Target, TrkA-C domain-containing protein from Prevotellaceae: MSSSWFIVLGEMSVLFICLYWYLQHNHERKFAVVIEHDSIEGLTLGKVEELISRRFVVREIRLADSSNCIVHPDDDTVLHHGDHLLIQARPHEIEPIIAFLGQRENTTK
Starting binder, a nanobody numbered sequentially along the chain: QVQLVETGGGLVQAGGSLRLSCAASGNTFGIVITGWFRQAPGKQRELVAAIFSGGETGYADSVKGRFTISRDNTKGSVYLQMNSLKPEDTAVYYCAAIKRESKYDATRYWGRGTQVTVSS

Folding the sequences together gives this model.
């Protein structure tokens, strides 16, 4: 009788660990990036996603002049040197996005 | 048009090294970024490393410290030195070049790919 209970508990523990690992692996993170590559000046968000074969979410852009901020920019938004992007991406996608766009800003919000 | 040819792929034991080369030909004026992508079976093609016209480089986190991208400006070739290879590095590796067509546009060109297989 008690051995059936232990088998069920073991199977549920394995499933829970697998689900936890899956959720941790696929959880999106937020990070800030400053556009520092002149090579991407003037390109749109949509074009950048095409060039790196990755879609990512930009929550906001603080323009280089710092007087304006674009919330929920669309794919037609043009990027300029010095713009600050708040990006939401999965952990395995973060470094290629940063490497293509520019320097990671140490912002936690 | 830009043509990209990769060389240097092959089979190597885990912990080993390979050096990939990418040669560009055709209308190469305006190439501002050259890089390497890889695609493992059943996965999306992913950026591994890039080198910009100003000499800046970028790497995926999984290859930092093991892979080095470089450019020979005399030959116009771009290289990927792959050290401390792991079985999870097994993929087809593609050279890519990004050419600015105008102030507002860029085109990406692909090579044919070269297979890299890392055995345990």
């Amino acid at each position: 009788m008690s051995s059936s209970w232990f088998i069920v508990l073991g199977e549920m523990s394995v499933l829970f660990i697998c689900l936890y690992w899956y959720l941790q692996h696929n959880h999106e993170r937020k990070f800030a990036v400053v556009i520092e590559h002149d090579s991407i000046e003037g390109l749109t968000l949509g074009k950048v996603e095409e060039l790196i074969s990755r879609r990512f979410v930009v929550r906001e852009i603080r323009l280089a002049d710092s007087s304006n901020c674009i919330v929920h920019p669309d794919d037609d938004t043009v990027l300029h040197h010095g713009d600050h992007l708040l990006i939401q991406a999965r952990p395995h996608e973060i470094e290629p996005i940063i490497a293509f766009l520019g320097q990671r800003e140490n912002t936690t919000k | 048009q830009v043509q990209l040819v990769e060389t240097g792929g092959g089979l190597v034991q885990a912990g080993g090294s390979l050096r990939l080369s990418c040669a560009a030909s055709g209308n190469t004026f305006g190439i501002v970024i050259t890089g390497w992508f890889r695609q493992a079976p059943g996965k999306q093609r992913e950026l591994v490393a890039a080198i910009f016209s100003g000499g800046e480089t970028g790497y995926a986190d999984s290859v930092k410290g093991r892979f080095t991208i470089s450019r020979d400006n005399t030959k116009g070739s771009v290289y990927l030195q792959m050290n401390s290879l792991k079985p999870e590095d097994t993929a087809v590796y593609y050279c890519a070049a990004i050419k600015r067509e105008s102030k507002y546009d860029a085109t990406r060109y692909w090579g044919r790919g070269t297979q890299v297989t890392v055995s345990s």

Nobody has measured binding here; the structures and the effects described below are all outputs of a structure prediction model.

## Round 1: F to L at position 52 and D to K at position 105

Affinity of the binder for the target following F to L at position 52 and D to K at position 105, with the starting design as the parent sequence, was predicted to decrease sharply. In the parent, F52 in CDR2 lay against the target's H37 and F100, while D105 in CDR3 formed a salt bridge with the target's K47. The model could not place the double variant with confidence, so no new contacts can be read. Lysine at 105 would probably repel K47 where aspartate had attracted it. Because the edits came together, the share of the loss due to leucine at 52 is unknown. Both were dropped.

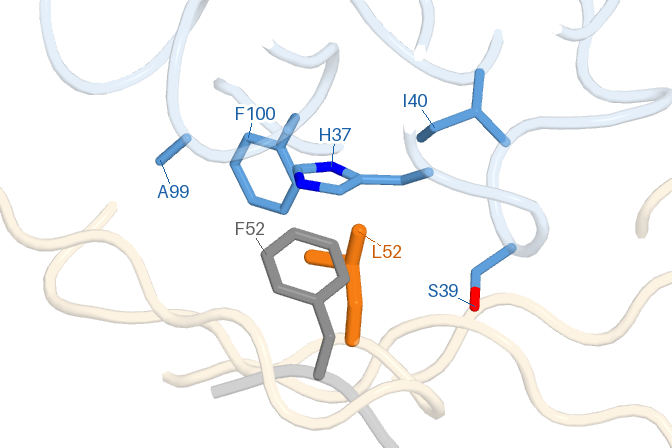
Close-up of F to L at position 52, with the old side chain in gray, the new one in orange and the target's H37, S39, I40, A99 and F100 in blue. Only one of the repeated predictions is pictured each time, with dashes for its possible hydrogen bonds; the text counts only contacts that most of the models share.

## Round 2: I to L at position 33 and Y to F at position 104

The entry for I to L at position 33 with Y to F at position 104 reads: relative to the parent sequence, predicted binding deteriorates, and by a wide margin. I33 in CDR1 sat against the target's S39 and F100. Y104 in CDR3 made only light contact with the target's G42 and L43. Both edits are conservative: leucine is as large as isoleucine but branches differently, and phenylalanine is tyrosine without its hydroxyl. The variant had no reliable modelled pose, and the parent's contacts do not explain so large a drop. The starting design remained the parent.

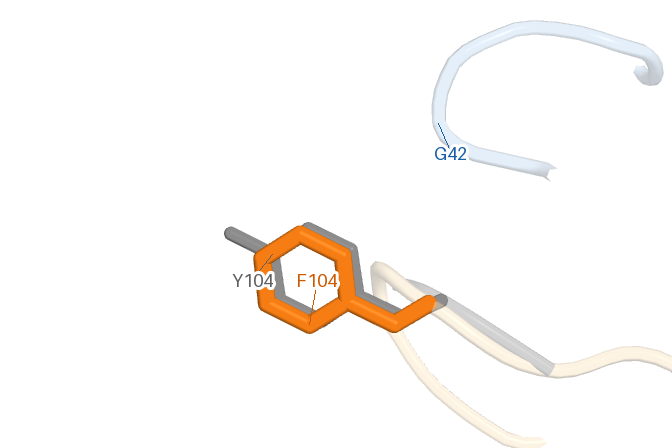
Close-up of Y to F at position 104, with the target's G42.

## Round 3: F to S at position 29 and K to R at position 103

If you make F to S at position 29 and K to R at position 103 in this binder, predicted binding to the target goes up. Neither position offers an obvious reason. F29 in CDR1 had no steady contact with the target, and neither did the serine that replaced it. Residue 103 in CDR3 touched the target's E41 and G42 lightly as lysine and did the same as arginine, which keeps the positive charge. The modelled gains lay elsewhere on the binder: L47 now rested on the target's A99, A60 sat against E95, and the backbone of S62 hydrogen-bonded to E95. How the edits led to these is not clear from the contacts. Both were carried forward, giving a new parent sequence.

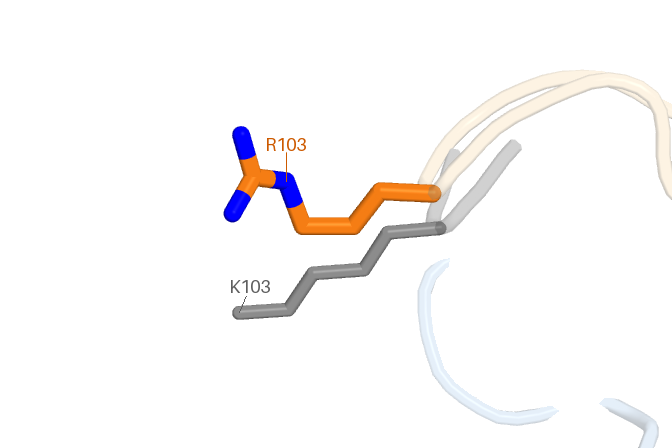
Close-up of K to R at position 103; no target residue is close enough to be drawn.

## Round 4: R to N at position 103

In the event of R to N at position 103, affinity for the target will probably stay about where it was. The arginine in CDR3 made only slight contact with the target's E41 and G42. The asparagine made equally slight contact with those two and with L43. A side chain that contributes so little can probably lose its charge at little cost. With no predicted gain, the edit was not adopted, and the parent kept R103.

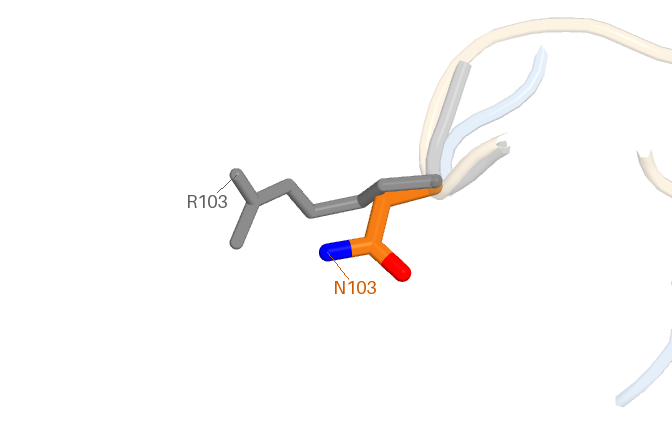
Close-up of R to N at position 103; no target residue is close enough to be drawn.

## Round 5: E to S at position 101

Annotation for E to S at position 101: probably a better binder than the parent sequence. This residue is in CDR3, yet neither the glutamate nor the serine held a steady contact with the target. The edit swaps a charged side chain for a small, neutral one. The one modelled gain was in CDR2, where the binder's F52 now also lay against the target's S39. The contacts do not show how a change at 101 would bring that about, so the cause stays open. The edit was made alone, however, so the predicted improvement belongs to it. S101 joined the parent sequence.

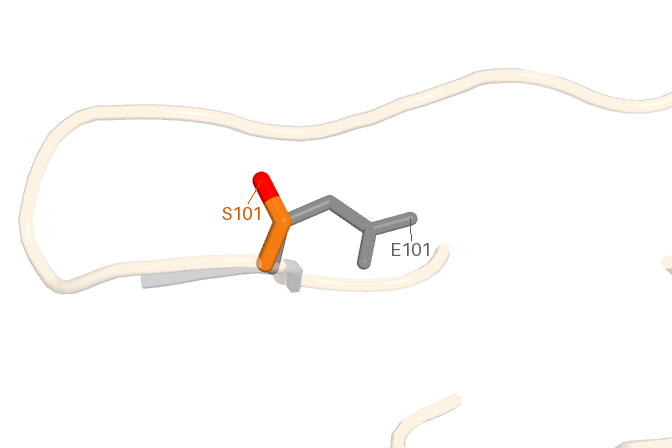
Close-up of E to S at position 101; no target residue is close enough to be drawn.

## Round 6: V to L at position 32 and F to G at position 52

In our computational screen, V to L at position 32 together with F to G at position 52 was predicted to weaken binding severely. V32 in CDR1 met the target's S39 in two ways, through a backbone hydrogen bond and through side-chain packing. F52 in CDR2 now covered the target's H37, S39, I40 and F100. The variant's pose was too uncertain to interpret. Glycine has no side chain, so it would probably leave the area under F52 uncovered. Leucine at 32 may have added to the harm, but this pairing cannot show it. The parent was unchanged.

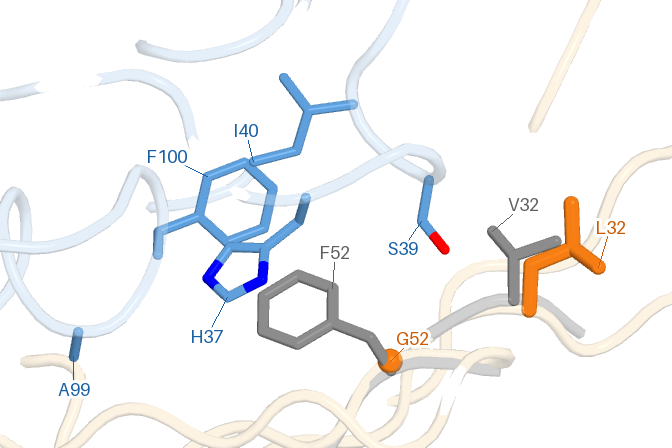
Close-up of F to G at position 52 and V to L at position 32, the variant laid onto the earlier design's pose, with the target's H37, S39, I40, A99 and F100.

## Round 7: F to R at position 52 and Y to N at position 104

Affinity of the binder for the target following F to R at position 52 and Y to N at position 104 was predicted to fall far below that of the parent sequence. F52 was covering the target's H37, S39, I40 and F100, and Y104 was packed against G42. No dependable pose came back for the variant. A long, charged arginine is probably a poor replacement for a ring that sits on I40 and F100, both hydrophobic. Asparagine also removes the ring at 104, and the two effects cannot be separated. Neither edit was kept.

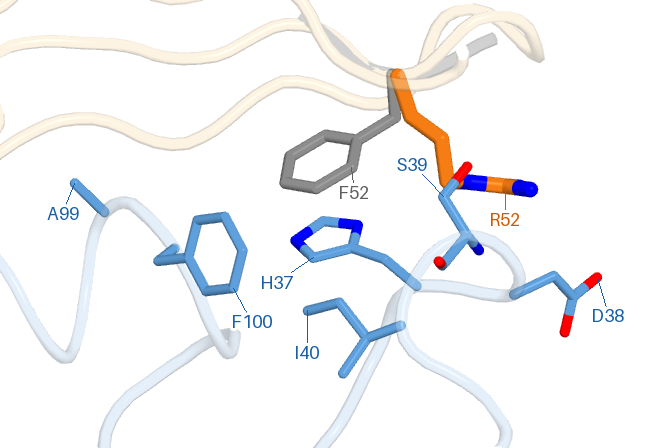
Close-up of F to R at position 52, the variant laid onto the earlier design's pose, with the target's H37, D38, S39, I40, A99 and F100.

## Round 8: Y to I at position 104

The entry for Y to I at position 104 reads: relative to the parent sequence, predicted binding deteriorates, a plain loss rather than a collapse. Here the edit stood alone and the model did return a readable pose. Y104 had packed against the target's G42; I104 only grazed G42 and L43. In CDR2, the binder's F52 also lost its contact with the target's S39. Isoleucine has neither an aromatic ring nor a polar group, which probably makes it a weaker partner for this loop. Y104 stayed in the parent.

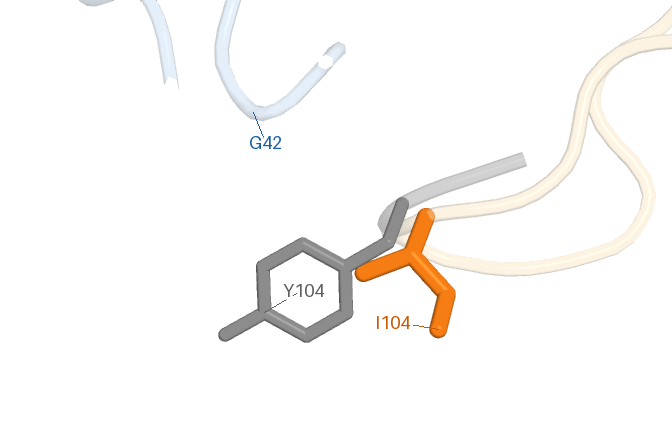
Close-up of Y to I at position 104, with the target's G42.

## Round 9: V to L at position 32 and I to V at position 98

If you make V to L at position 32 and I to V at position 98 in this binder, predicted binding to the target goes down a long way. V32 used its backbone and its side chain on the target's S39. I98 in CDR3 filled space against the target's L51 and F100, two hydrophobic helix residues. The modelled pose could not be trusted, so what replaced these contacts is unknown. Valine is smaller than isoleucine and would probably fill that space less well. The edit at 32 came along with it, so the loss cannot be assigned to either. Both were set aside.

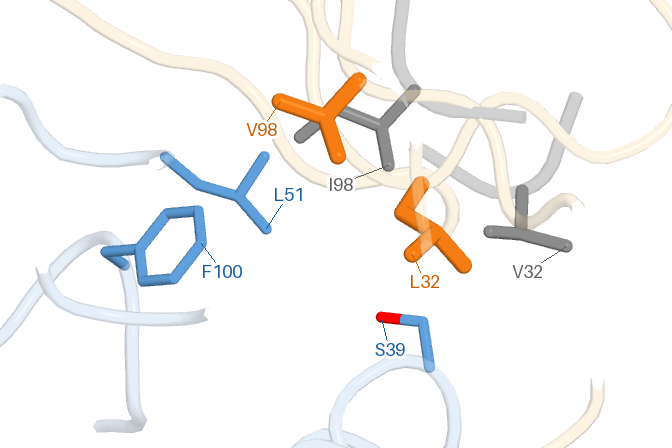
Close-up of I to V at position 98 and V to L at position 32, with the target's S39, L51 and F100.

## Round 10: S to I at position 53

In the event of S to I at position 53, affinity for the target will probably decrease, clearly though not drastically. S53 in CDR2 had a side-chain hydrogen bond to the target's S39. I53 merely brushed S39, as expected of a side chain that cannot hydrogen-bond. Other parts of the modelled interface changed too: the backbone of the binder's S62 let go of the target's E95, Y104 came away from G42, and the binder's E46 ended up near E95, a negative charge facing another. The parent sequence kept S53.

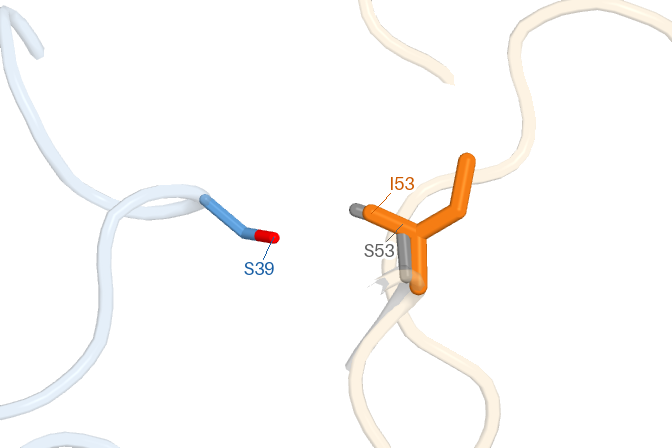
Close-up of S to I at position 53, with the target's S39.

## Round 11: I to V at position 33 and S to V at position 53

Annotation for I to V at position 33 with S to V at position 53: probably a much worse binder than the parent sequence. I33 lay against the target's S39 and F100, and S53 hydrogen-bonded to S39, so both edits fall around the same target serine. The variant gave no pose firm enough to read. Valine cannot supply the hydrogen bond that serine made, which probably accounts for part of the loss. How much came from trimming I33 cannot be told from this pair. The parent carried on as before.

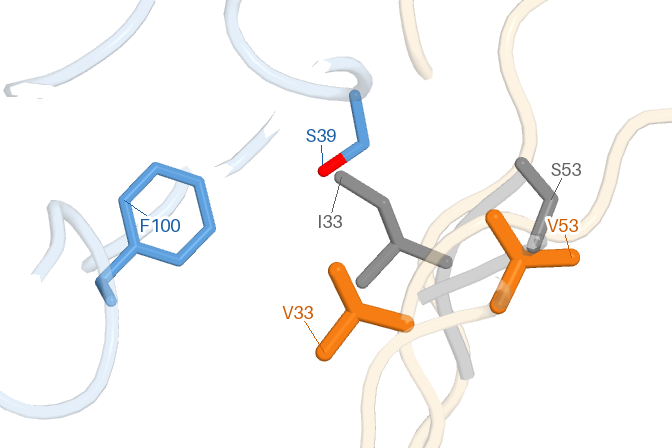
Close-up of I to V at position 33 and S to V at position 53, with the target's S39 and F100.

## Round 12: R to Q at position 100 and D to L at position 105

In our computational screen, R to Q at position 100 with D to L at position 105 was predicted to weaken binding greatly. R100 in CDR3 reached the target with its side chain, hydrogen-bonding to the backbone of S39 and E41 and packing against L43. D105 held its salt bridge to the target's K47. The model was not confident where the variant sits. Leucine has no charge to offer K47, so that salt bridge would be lost. Glutamine is polar but shorter than arginine, and its own effect is hidden by the pairing. Neither change was accepted.

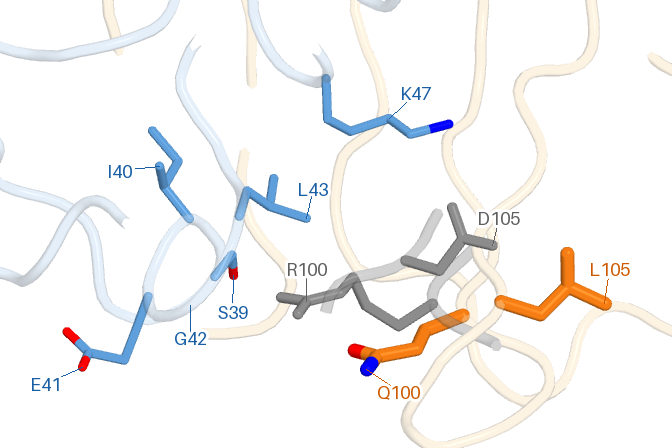
Close-up of R to Q at position 100 and D to L at position 105, the variant laid onto the earlier design's pose, with the target's S39, I40, E41, G42, L43 and K47.

## Round 13: F to W at position 52

Affinity of the binder for the target following F to W at position 52 was predicted to drop far below that of the parent sequence. This edit was made alone, so it is a direct test of the position. F52 contacted the target's H37, S39, I40 and F100, and the tryptophan had no confidently modelled placement. Since tryptophan is also aromatic, a ring alone does not seem to be enough. Its larger size is the likelier problem. F52 was retained.

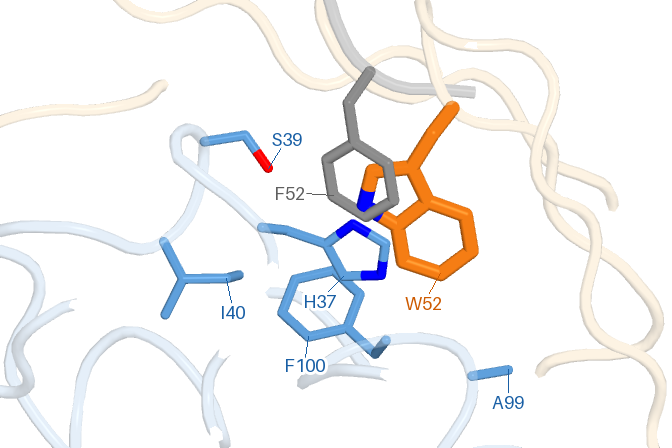
Close-up of F to W at position 52, with the target's H37, S39, I40, A99 and F100.

## Round 14: T to N at position 34 and Y to H at position 104

The entry for T to N at position 34 with Y to H at position 104 reads: relative to the parent sequence, predicted binding improves. Residue 34 in CDR1 had no steady target contact before or after. At 104, tyrosine had packed against the target's G42; the histidine side chain hydrogen-bonded to the backbone of G42 and packed against V78. The backbone of the binder's S53 also gained a hydrogen bond to S39. Histidine is both aromatic and polar, which probably suits this spot, though the pairing leaves a possible role for N34. Both edits entered the parent sequence.

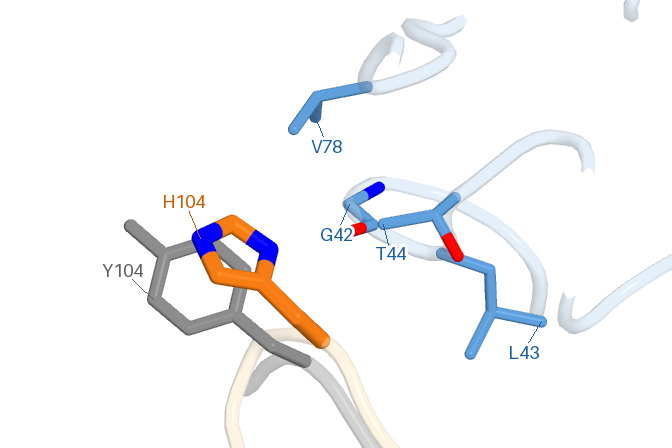
Close-up of Y to H at position 104, with the target's G42, L43, T44 and V78.

## Round 15: G to K at position 58

If you make G to K at position 58 in this binder, predicted binding to the target goes down steeply. G58, at the end of CDR2, had only touched the target's A99. The lysine did more on its own account, packing against A99 and hydrogen-bonding to the backbone of G102. But F37 lost its contact with the target's I52, and L47 lost P96 and A99. A long side chain where there had been none probably disturbed the fit around it. New contacts at the edited residue did not make a better predicted binder, and G58 stayed.

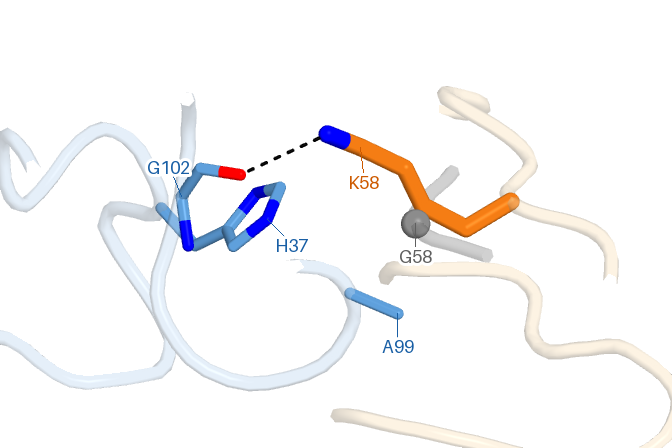
Close-up of G to K at position 58, with the target's H37, A99 and G102.

## Round 16: G to D at position 58 and D to I at position 105

In the event of G to D at position 58 and D to I at position 105, affinity for the target will probably decrease by a large amount. G58 made slight contact with the target's A99, and D105 was paired with K47. The variant's pose was too doubtful to show what became of either. Isoleucine is uncharged and would give up the salt bridge to K47, a likely part of the loss. Aspartate at 58 may have contributed as well. The parent sequence stood.

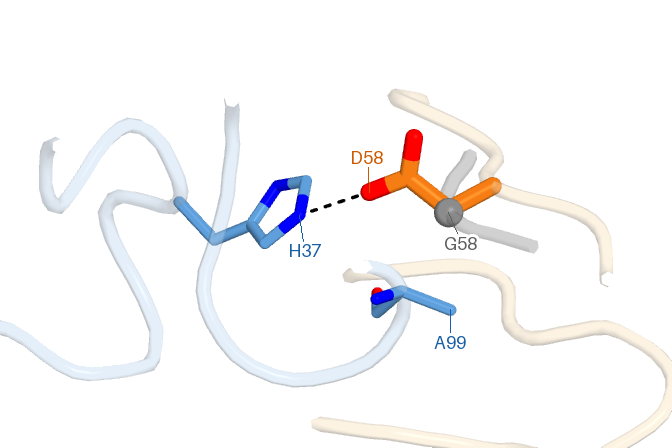
Close-up of G to D at position 58, with the target's H37 and A99.

## Round 17: G to L at position 58 and R to H at position 108

Annotation for G to L at position 58 with R to H at position 108: probably a far worse binder than the parent sequence. R108 in CDR3 was among the busiest residues, its side chain hydrogen-bonding to the backbone of the target's E50 and L51 and to S53, and packing against L51. G58 only skimmed A99. No trustworthy pose was produced. Histidine is shorter than arginine and probably cannot keep all those contacts, but leucine at 58 may share the blame. Both were rejected.

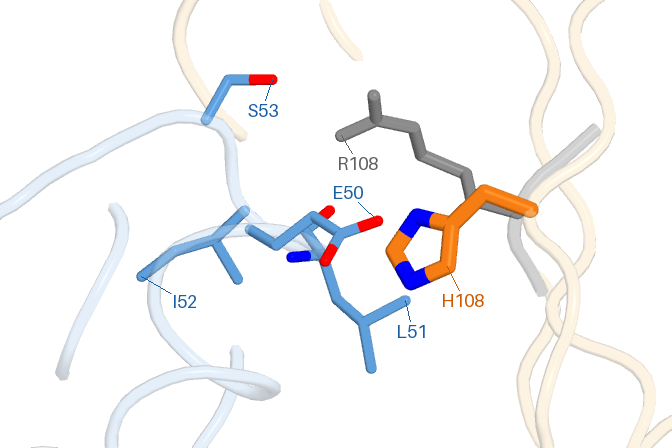
Close-up of R to H at position 108, the variant laid onto the earlier design's pose, with the target's E50, L51, I52 and S53.

## Round 18: R to I at position 100

In our computational screen, R to I at position 100 was predicted to weaken binding drastically. The arginine side chain hydrogen-bonded to the backbone of the target's S39 and E41 and packed against L43. The model had no confident placement for the isoleucine variant. Isoleucine can still pack, but it cannot hydrogen-bond, and that is probably what the interface missed. This was a single edit, so the predicted loss belongs to position 100. R100 stayed in the parent.

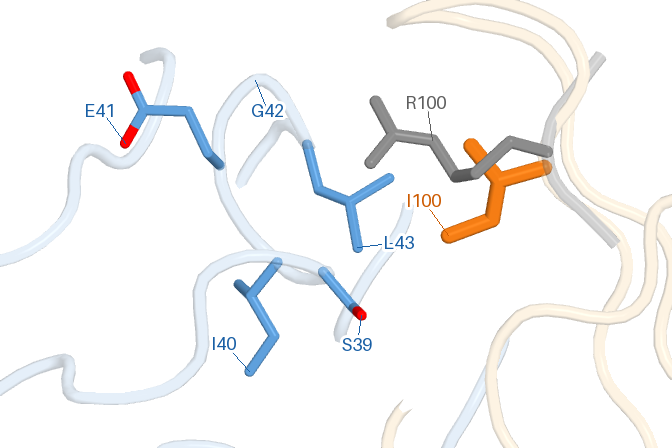
Close-up of R to I at position 100, with the target's S39, I40, E41, G42 and L43.

## The overall best

The best design carries S29, N34, S101, R103 and H104, and its predicted binding is far better than that of the starting design.

Final binder: QVQLVETGGGLVQAGGSLRLSCAASGNTSGIVINGWFRQAPGKQRELVAAIFSGGETGYADSVKGRFTISRDNTKGSVYLQMNSLKPEDTAVYYCAAIKRSSRHDATRYWGRGTQVTVSS

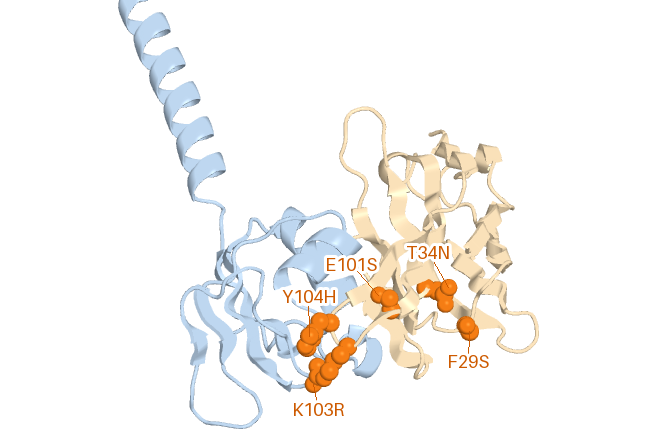
The whole final complex, target in pale blue and binder in pale orange, with the side chains that differ from the start shown as orange spheres.

## What this target wants from a binder

The predictions favor phenylalanine at 52, set against the target's H37, S39, I40 and F100. Tryptophan failed there alone; leucine, glycine and arginine failed in pairs. They also favor arginine at 100, where isoleucine alone was very costly and glutamine failed in a pair. Serine suits 53, beside S39; isoleucine weakened predicted binding and valine did poorly in a pair. Glycine suits 58, where lysine alone did great harm.

Other preferences are less certain because the edits were only tried in company. Aspartate at 105 faces K47, and every pair that replaced it did much worse. The same holds for V32, I33 and I98, which supply modest hydrophobic side chains near S39, L51 and F100, and for R108 along E50 to S53. At 104, a ring that can also hydrogen-bond looks best: histidine came with a gain, and isoleucine alone with a loss.

Away from the main contacts there is more freedom. Serine at 101 helped by itself, and 103 tolerated asparagine. What to avoid, on these predictions, is bulk at 58, a lost positive side chain at 100, and any resizing of the ring at 52.